# Minibinder variants against endoribonuclease YbeY

The target is endoribonuclease YbeY from the Terrabacteria group.

Target sequence: MMLKLTVEFYDDYAPTYKNYRAIFKRIYAKTMKLLDYMTGEFLVEVTITDEERIRALNKEYRAKDAATDVLSFAFNDIKPGHKFKEPFVHLGSIIICVPVAQRQALELGHDARREFKFLFTHGLLHLLGYDHTNEKEEQVMITLQDQIIGKRGGKK

Starting binder sequence: PKYKEIASEAVIVHYELFLGRVKDKKARAEAKRKFKEALEQVANSKTEAEAKRVAMSFKEALKEIKAKAEK

Predicted structure:
């Protein structure tokens, strides 16, 4: 049985961001290999969008009337290391706000491309059952993110 | 159950994203009918697998509706 990884990429922001599909697919492959998902078919959706759209989603489905950098909708109720029995798995949907990501990149002193990589990786780990509800879980996520995309430059 | 909550959220997020992408009134009306049907089907599901199939079927229906509405 082989591993088949699919990224459904949606640019709801502007056509100039289409290169991100390839970038996200590379991160996705590295993440799944790192976490020992070696067989089966896995789908992840990623949408890049504007502040108005993500604010509407955040308000309606998270009860927060604010724009945010990323929203993740996990389609499986799992914990880290879960072994899927199904031959096809839809991991969920990751929605990234372009203007918020750009502002965060400036504040953190790195380029927007680095910020998009971080937000996608963070969202993907959430879809795979990782969380940061305590210090130990947070450190696990930071370590994994560093392994996948490298450490953030400078202090935050 | 948790799996119904998750499947309902999947239906809702796909519908909301569709509404942002598609402005055609006929397509939006059809999507609204499918949305209400999908939510009811999730509510009536007896297993996690069934609820997931409903959500995925709804996503595919939206893709078809969008494809028909595009120029």
């Amino acid at each position: 049985m082989m591993l088949k990884l699919t990224v459904e990429f949606y640019d709801d922001y502007a056509p100039t961001y289409k290169n991100y599909r390839a970038i996200f697919k590379r991160i996705y492959a590295k993440t799944m290999k790192l976490l020992d998902y070696m067989t089966g078919e896995f789908l992840v959706e990623v949408t890049i969008t504007d502040e108005e759209r993500i604010r509407a989603l955040n308000k309606e489905y998270r009860a927060k009337d604010a724009a945010t950098d990323v929203l993740s909708f996990a389609f499986n109720d799992i914990k880290p290391g879960h072994k899927f029995k199904e031959p096809f798995v839809h991991l969920g949907s990751i929605i990234i706000c372009v203007p918020v990501a750009q502002r965060q990149a400036l504040e953190l002193g790195h380029d927007a491309r680095r910020e998009f990589k971080f937000l996608f990786t963070h969202g993907l780990l959430h879809l795979l059952g990782y969380d940061h509800t305590n210090e130990k879980e947070e450190q696990v996520m930071i370590t994994l993110q560093d392994q996948i995309i490298g450490k953030r430059g400078g202090k935050k | 159950p948790k799996y119904k909550e998750i499947a309902s959220e999947a239906v809702i997020v796909h519908y909301e994203l569709f509404l942002g992408r598609v402005k055609d009134k006929k397509a939006r009306a059809e999507a609204k009918r499918k949305f209400k049907e999908a939510l009811e089907q999730v509510a009536n599901s007896k297993t996690e697998a069934e609820a997931k199939r409903v959500a995925m079927s709804f996503k595919e229906a939206l893709k078809e509706i969008k494809a028909k509405a595009e120029k």

All structures and outcomes here come from comparing computer predictions of the complex, and none is measured.

## 1. Candidate R21P

R21P is predicted to impair binding relative to the starting design. In binder helix 1, Arg21 lies against target Tyr10 and Asp12, forms a salt bridge with that aspartate and hydrogen-bonds to target Thr47. Proline keeps only the packing against Asp12. The lost interactions probably account for the decline, and proline may also strain the helix. The starting design remains the current lead.

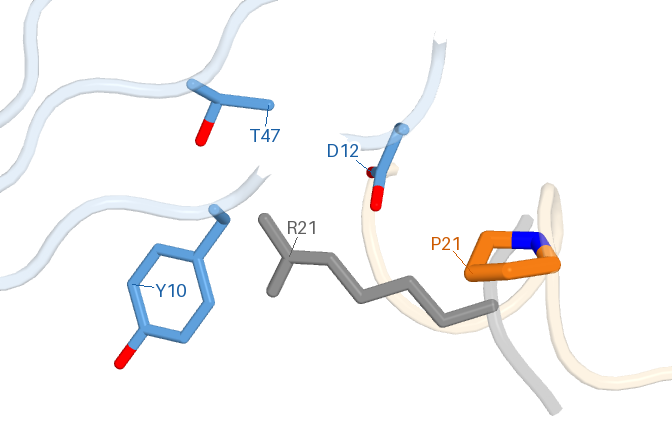
R21P near target Tyr10, Asp12 and Thr47, with the old side chain in gray, the new one in orange and target residues in blue. Only one of the repeated predictions is pictured each time, with dashes for its possible hydrogen bonds; only those that persist from model to model count as bonds in the text.

## 2. Candidate A7Q

A7Q comes out ahead in the prediction. Ala7, in binder helix 1, has no lasting contact with the target, whereas the longer glutamine hydrogen-bonds to the backbone of target Phe75, plausibly anchoring the helix to that loop. Elsewhere, binder Lys52 gains a salt bridge with target Glu86, and binder Lys59 settles against target His90. This candidate becomes the current lead.

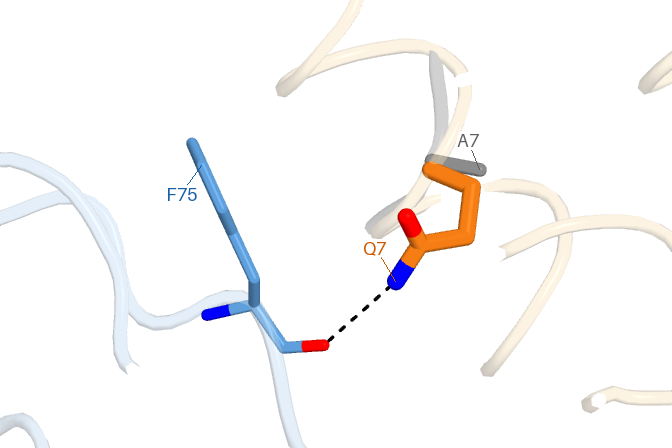
A7Q beside target Phe75.

## 3. Candidate A67K

With A67K, predicted binding is essentially unchanged. Neither alanine nor lysine engages the target from this spot in binder helix 3, so the added charge has no partner. Binder Lys59 slips off target His90 at no evident cost. The replacement is not kept.

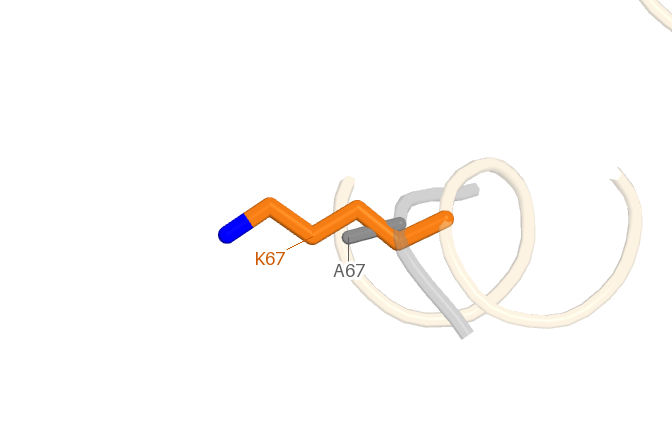
A67K, with no target residue near enough to be drawn.

## 4. Candidate A10W/V13I

A10W/V13I is predicted to diminish binding sharply. In binder helix 1, Ala10 rests on target Phe75, and tryptophan extends that contact to target Glu45, His90 and Gly92. Binder Ile13 keeps valine's contact with target Phe73 and adds Tyr61.

The surroundings rearrange: binder Gln7, Lys52 and Ala55 now lean on target Phe75, while binder His14 leaves it. Binder Lys52 and Met56 also lose their respective links to target Glu86 and Phe88. The bulky indole may be crowding a closely fitted patch, though the two replacements are not tested separately. Neither is retained.

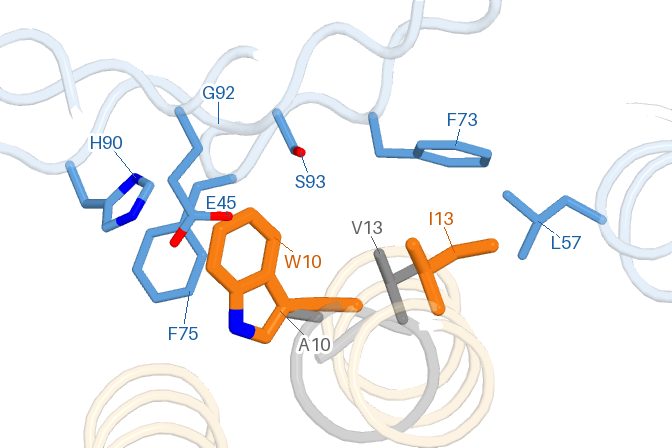
A10W/V13I among target residues including Glu45, Phe73, Phe75 and His90.

## 5. Candidate H14R

H14R underperforms badly in silico. His14, in binder helix 1, hydrogen-bonds to target Glu45 and sits against both Glu45 and Phe75. Arginine still touches Phe75, forms a salt bridge with Glu45 and hydrogen-bonds to target His90, while binder Lys59 loses its own bridge to Glu45. These contacts do not readily explain so large a drop, but the compact ring may fit where a long side chain cannot. The current lead keeps histidine.

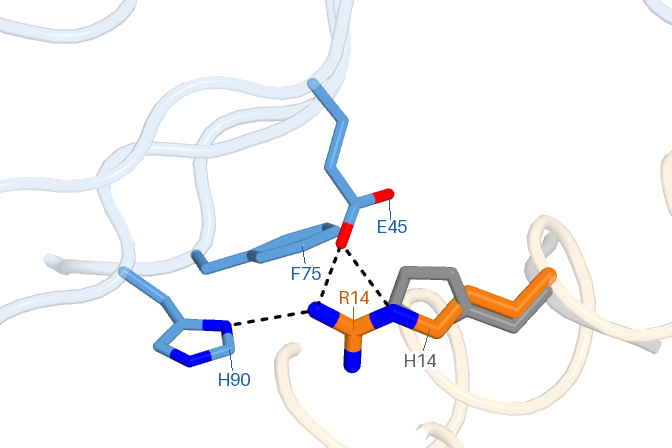
H14R with target Glu45, Phe75 and His90.

## 6. Candidate E16M

E16M is predicted to boost binding. Glu16, in binder helix 1, lies against Leu57 and Tyr61 of a target helix, and methionine lies against Leu57 and Glu60. A flexible, nonpolar side chain probably suits the leucine better and avoids placing a negative charge near target Glu60. The backbone of binder Gly20 also gains a hydrogen bond to target Arg53. E16M joins A7Q in the current lead.

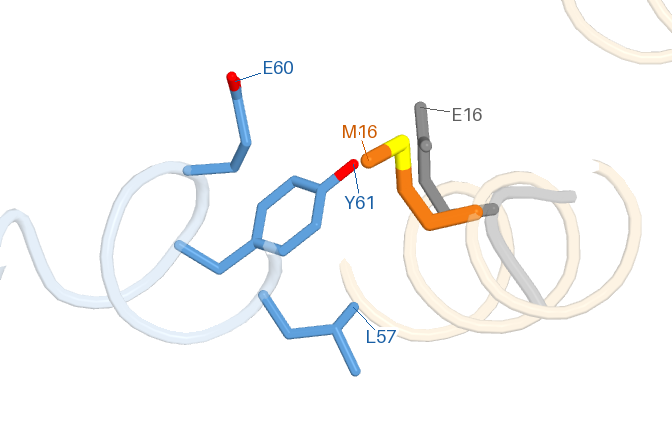
E16M next to target Leu57, Glu60 and Tyr61.

## 7. Candidate I6Y/L17P

I6Y/L17P comes out far behind in the prediction. In binder helix 1, Ile6 touches target Phe75 and Asp77, and tyrosine also reaches Ala74 and Asn76. Binder Leu17 rests on target Ile95, but proline only grazes target Asp12. Binder His14 lets go of target Glu45, and binder Arg21 loses its hydrogen bond to target Thr47. Proline is a plausible cause, since it removes hydrophobic packing and disrupts helices, but its effect is not isolated. Both replacements are dropped.

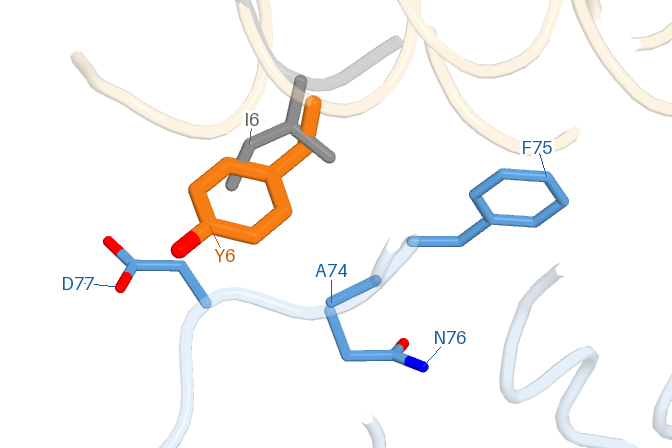
I6Y alongside target Ala74, Phe75, Asn76 and Asp77.

## 8. Candidate E48D

E48D leaves predicted binding about where it was. Glu48, in binder helix 3, makes no persistent target contact. The shorter aspartate sits near the similarly charged target Glu86, but any repulsion appears too weak to matter. The current lead stands.

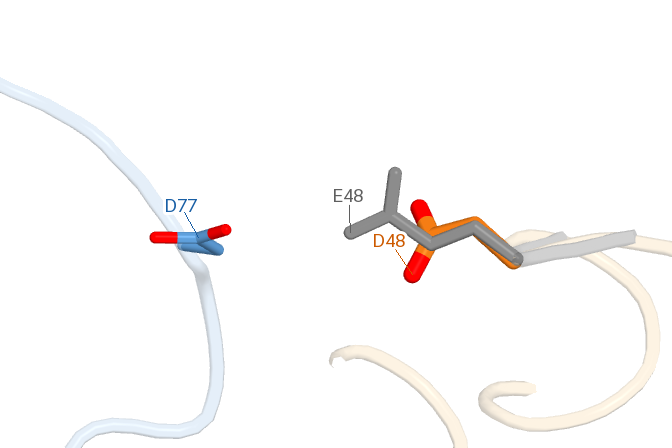
E48D shown with target Asp77.

## 9. Candidate K59H

K59H comes out level with the current lead in the prediction. From binder helix 3, Lys59 forms salt bridges with target Glu8 and Glu45 and lies against Glu45 and His90. Histidine hydrogen-bonds to the same glutamates, and binder Glu60 ends up near the like charge of target Glu8. Hydrogen bonding seems an adequate substitute for charge pairing here, but the replacement is not adopted.

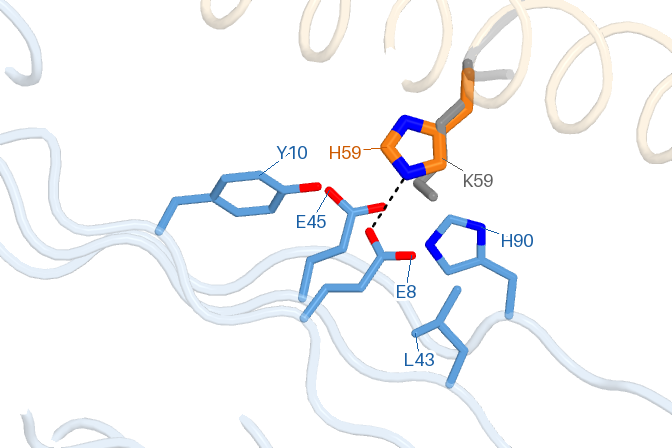
K59H facing target Glu8, Tyr10, Leu43, Glu45 and His90.

## 10. Candidate K2T/L17H

Predicted binding is greatly reduced by K2T/L17H. In binder helix 1, Lys2 touches target Asp77 and forms a salt bridge with it, and threonine does neither. Binder His17 keeps leucine's contact with target Ile95 and adds Thr47, yet binder His14 detaches from target Glu45, and binder Lys59 no longer lies against it. The missing charge pair, a polar ring at a hydrophobic site, or both could be responsible. Neither replacement is carried forward.

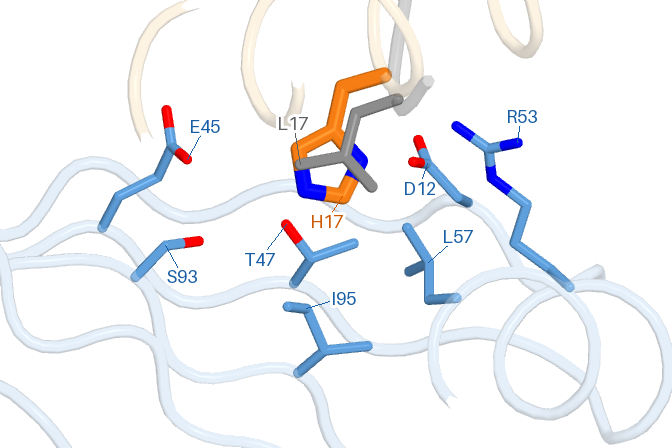
L17H among target residues including Glu45, Thr47 and Ile95.

## 11. Candidate E9L

E9L makes no appreciable difference to predicted binding. Glu9, in binder helix 1, pairs with target Arg62 and touches target Phe73. Leucine gives up the salt bridge and nestles against target Tyr61 and Phe73, while binder Ile12 shifts from target Tyr61 to Glu60. Hydrophobic packing may roughly repay the lost charge pair. The current lead retains glutamate.

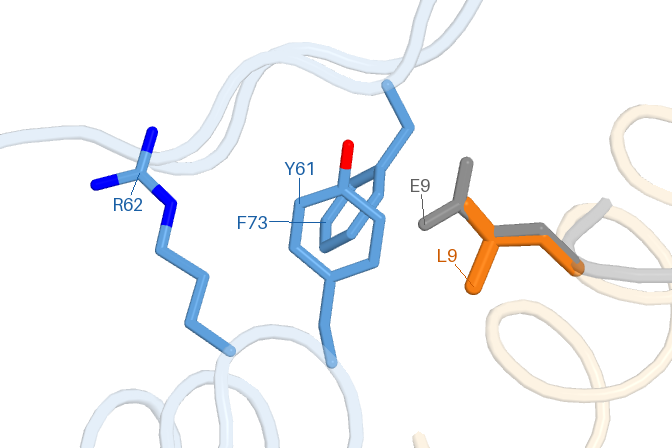
E9L near target Tyr61, Arg62 and Phe73.

## 12. Candidate K2N/I6W

K2N/I6W underperforms in silico. Asparagine at binder position 2 offers target Asp77 a hydrogen bond in place of lysine's salt bridge and packing. Tryptophan at binder position 6 keeps isoleucine's contacts and adds target Ala74 and Asn76. Binder Glu9 leaves target Phe73 and hydrogen-bonds to target Tyr61. Weaker charge pairing or excess bulk against the loop could each explain the result. The pair is set aside.

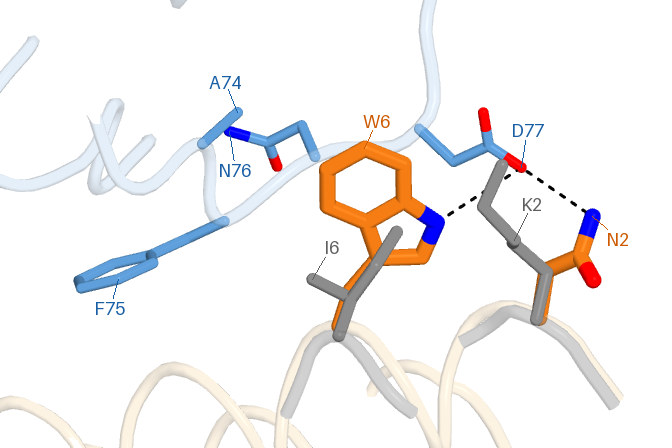
K2N/I6W with target Ala74, Phe75, Asn76 and Asp77.

## 13. Candidate M16W/G20Y

M16W/G20Y is predicted to impair binding. At binder position 16, tryptophan stays on target Leu57 but exchanges Glu60 for Ala56. A helical turn along, binder Tyr20 lies against target Arg53 without the backbone hydrogen bond that glycine makes. Two large rings may fit poorly along this target helix, although their separate effects are unknown. The current lead is unaltered.

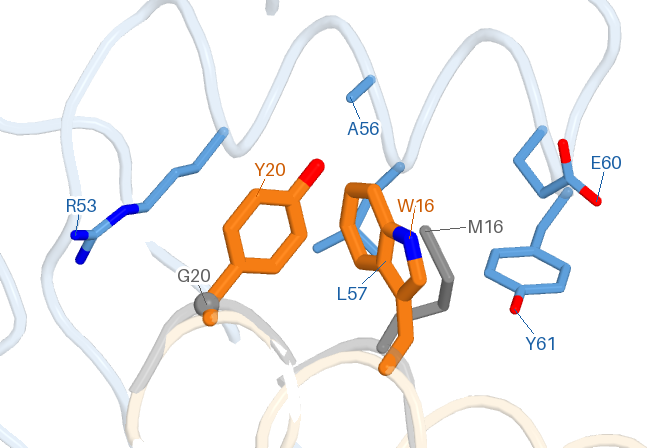
M16W/G20Y beside target Arg53, Ala56, Leu57, Glu60 and Tyr61.

## 14. Candidate G20Q

For G20Q, predicted binding is effectively unchanged. The backbone of binder Gly20 hydrogen-bonds to target Arg53, whereas glutamine bonds to that arginine's backbone and rests against the residue. Binder Glu60 also approaches the like charge of target Glu8. The two ways of holding the arginine appear comparable, and glycine stays.

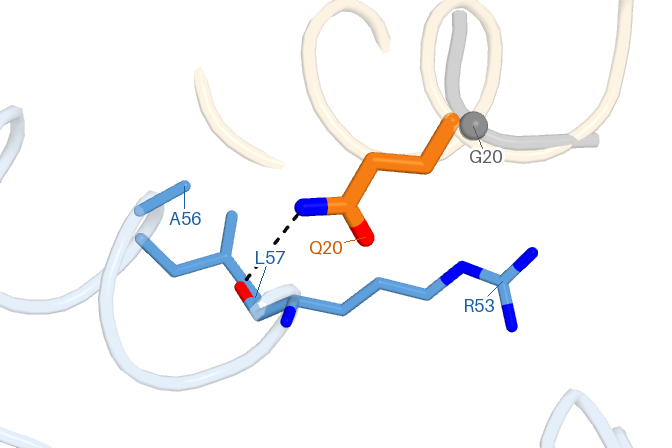
G20Q near target Arg53, Ala56 and Leu57.

## 15. Candidate L17R

L17R is predicted to impair binding severely. Binder Arg17 abandons leucine's contact with target Ile95, instead touching target Tyr10 and forming a salt bridge with target Glu45. Binder His14 loses its hold on that glutamate, and binder Arg21 loses its hydrogen bond to target Thr47.

Binder His14 is also dislodged in the candidates containing L17P and L17H. This suggests that leucine both covers a hydrophobic spot and keeps its polar neighbors in position. It remains in the current lead.

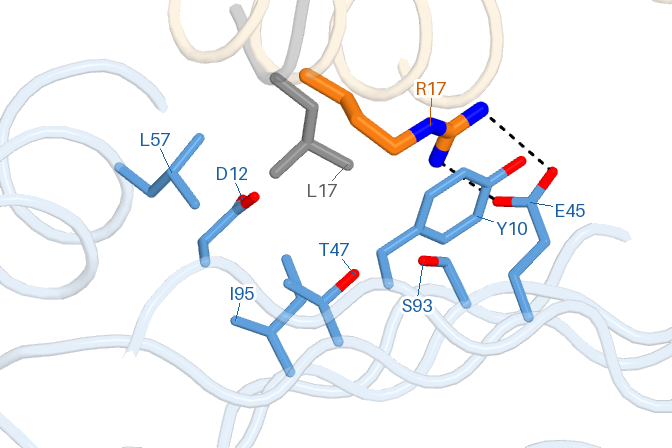
L17R among target residues including Tyr10, Glu45, Thr47 and Ile95.

## 16. Candidate R21M

R21M comes out behind in the prediction. Methionine preserves the packing of binder Arg21 against target Tyr10 and Asp12, but supplies neither the salt bridge to Asp12 nor the hydrogen bond to Thr47. Binder Gly20 also loses its bond to target Arg53, and binder Glu60 nears target Glu8. Packing alone seems insufficient here, and the replacement is discarded.

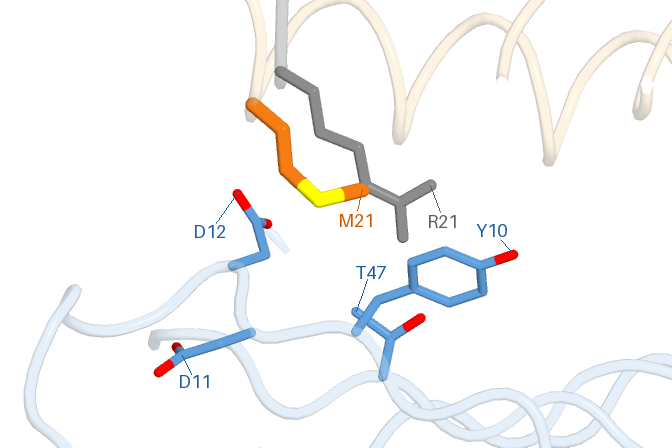
R21M with target Tyr10, Asp11, Asp12 and Thr47.

## 17. Candidate R21K

With R21K, predicted binding is sharply reduced. Binder Lys21 maintains the salt bridge with target Asp12 and hydrogen-bonds to the backbone of target Asp11. However, it loses arginine's packing against target Tyr10 and Asp12 and the bond to Thr47. Positive charge alone apparently cannot stand in for the flat guanidinium group, which donates hydrogen bonds in several directions. Arginine stays.

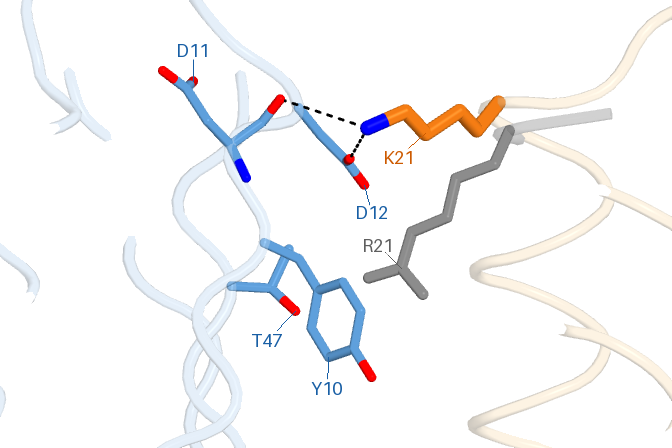
R21K beside target Tyr10, Asp11, Asp12 and Thr47.

## 18. Candidate R21I

R21I underperforms by a wide margin in silico. Of the interactions made by binder Arg21, isoleucine retains only packing against target Asp12, and binder Lys23 now sits near the positive target Arg53. Every replacement at position 21 loses the hydrogen bond to target Thr47, a possible shared cause, though the contacts do not explain why lysine and isoleucine cost the most. The current lead holds.

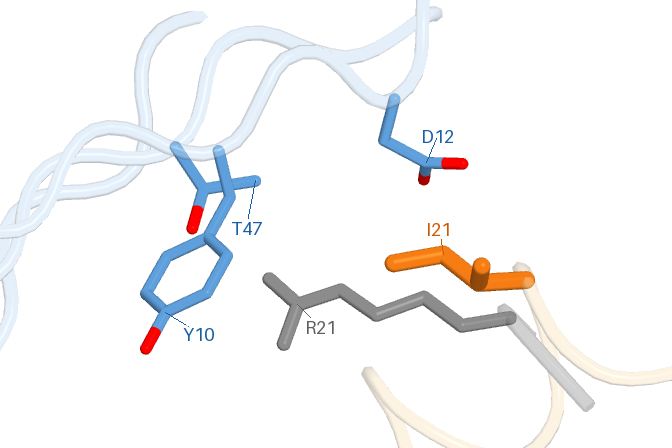
R21I near target Tyr10, Asp12 and Thr47.

## 19. Candidate I12G/M56Y

I12G/M56Y is predicted to improve binding. In binder helix 1, Ile12 leans on target Tyr61, while glycine hydrogen-bonds to it through the binder backbone. In binder helix 3, Met56 touches target Phe88, and tyrosine spans Phe88 and His90. Binder Lys59 loses its salt bridge to target Glu45, and binder Glu60 lies near target Glu8. The gain may come from broader aromatic packing, the new hydrogen bond or both. Both replacements enter the current lead.

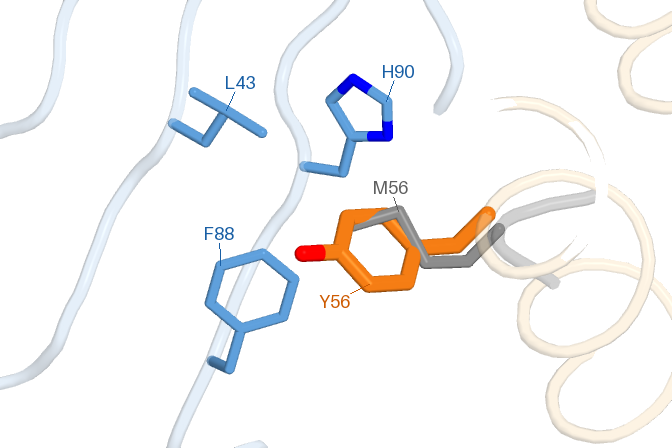
M56Y with target Leu43, Phe88 and His90.

## Final design

The best design overall carries A7Q/I12G/E16M/M56Y. It comes out far ahead of the start in the prediction, and its interface is modelled with confidence.

Final binder sequence: PKYKEIQSEAVGVHYMLFLGRVKDKKARAEAKRKFKEALEQVANSKTEAEAKRVAYSFKEALKEIKAKAEK

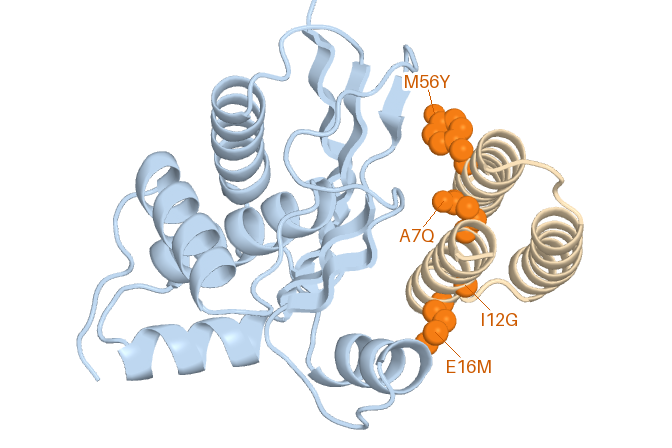
The whole final complex, with the target in pale blue, the binder in pale orange and side chains that differ from the start as orange spheres.

## What YbeY wants from a binder

The predictions favor an interface built on binder helix 1, with His14 hydrogen-bonding to target Glu45, Leu17 covering target Ile95, and Arg21 engaging target Tyr10, Asp12 and Thr47. They also favor glutamine at binder position 7 to reach the backbone of target Phe75, and flexible, nonpolar methionine at position 16 against target Leu57. Binder Gly12 and Tyr56 are favored as a pair, the first beside target Tyr61 and the second on target Phe88 and His90.

Binder position 59 accepts lysine or histidine as a partner for target Glu8 and Glu45, and binder positions 9, 20, 48 and 67 tolerate the replacements tried.

The predictions disfavor replacing binder Arg21, even with lysine, and placing arginine at binder position 14 or 17, despite the salt bridge it makes there. With less certainty, because the evidence comes from paired replacements, they also disfavor removing binder Lys2, putting proline or histidine at position 17, and adding large aromatic side chains at positions 6, 10, 16 and 20.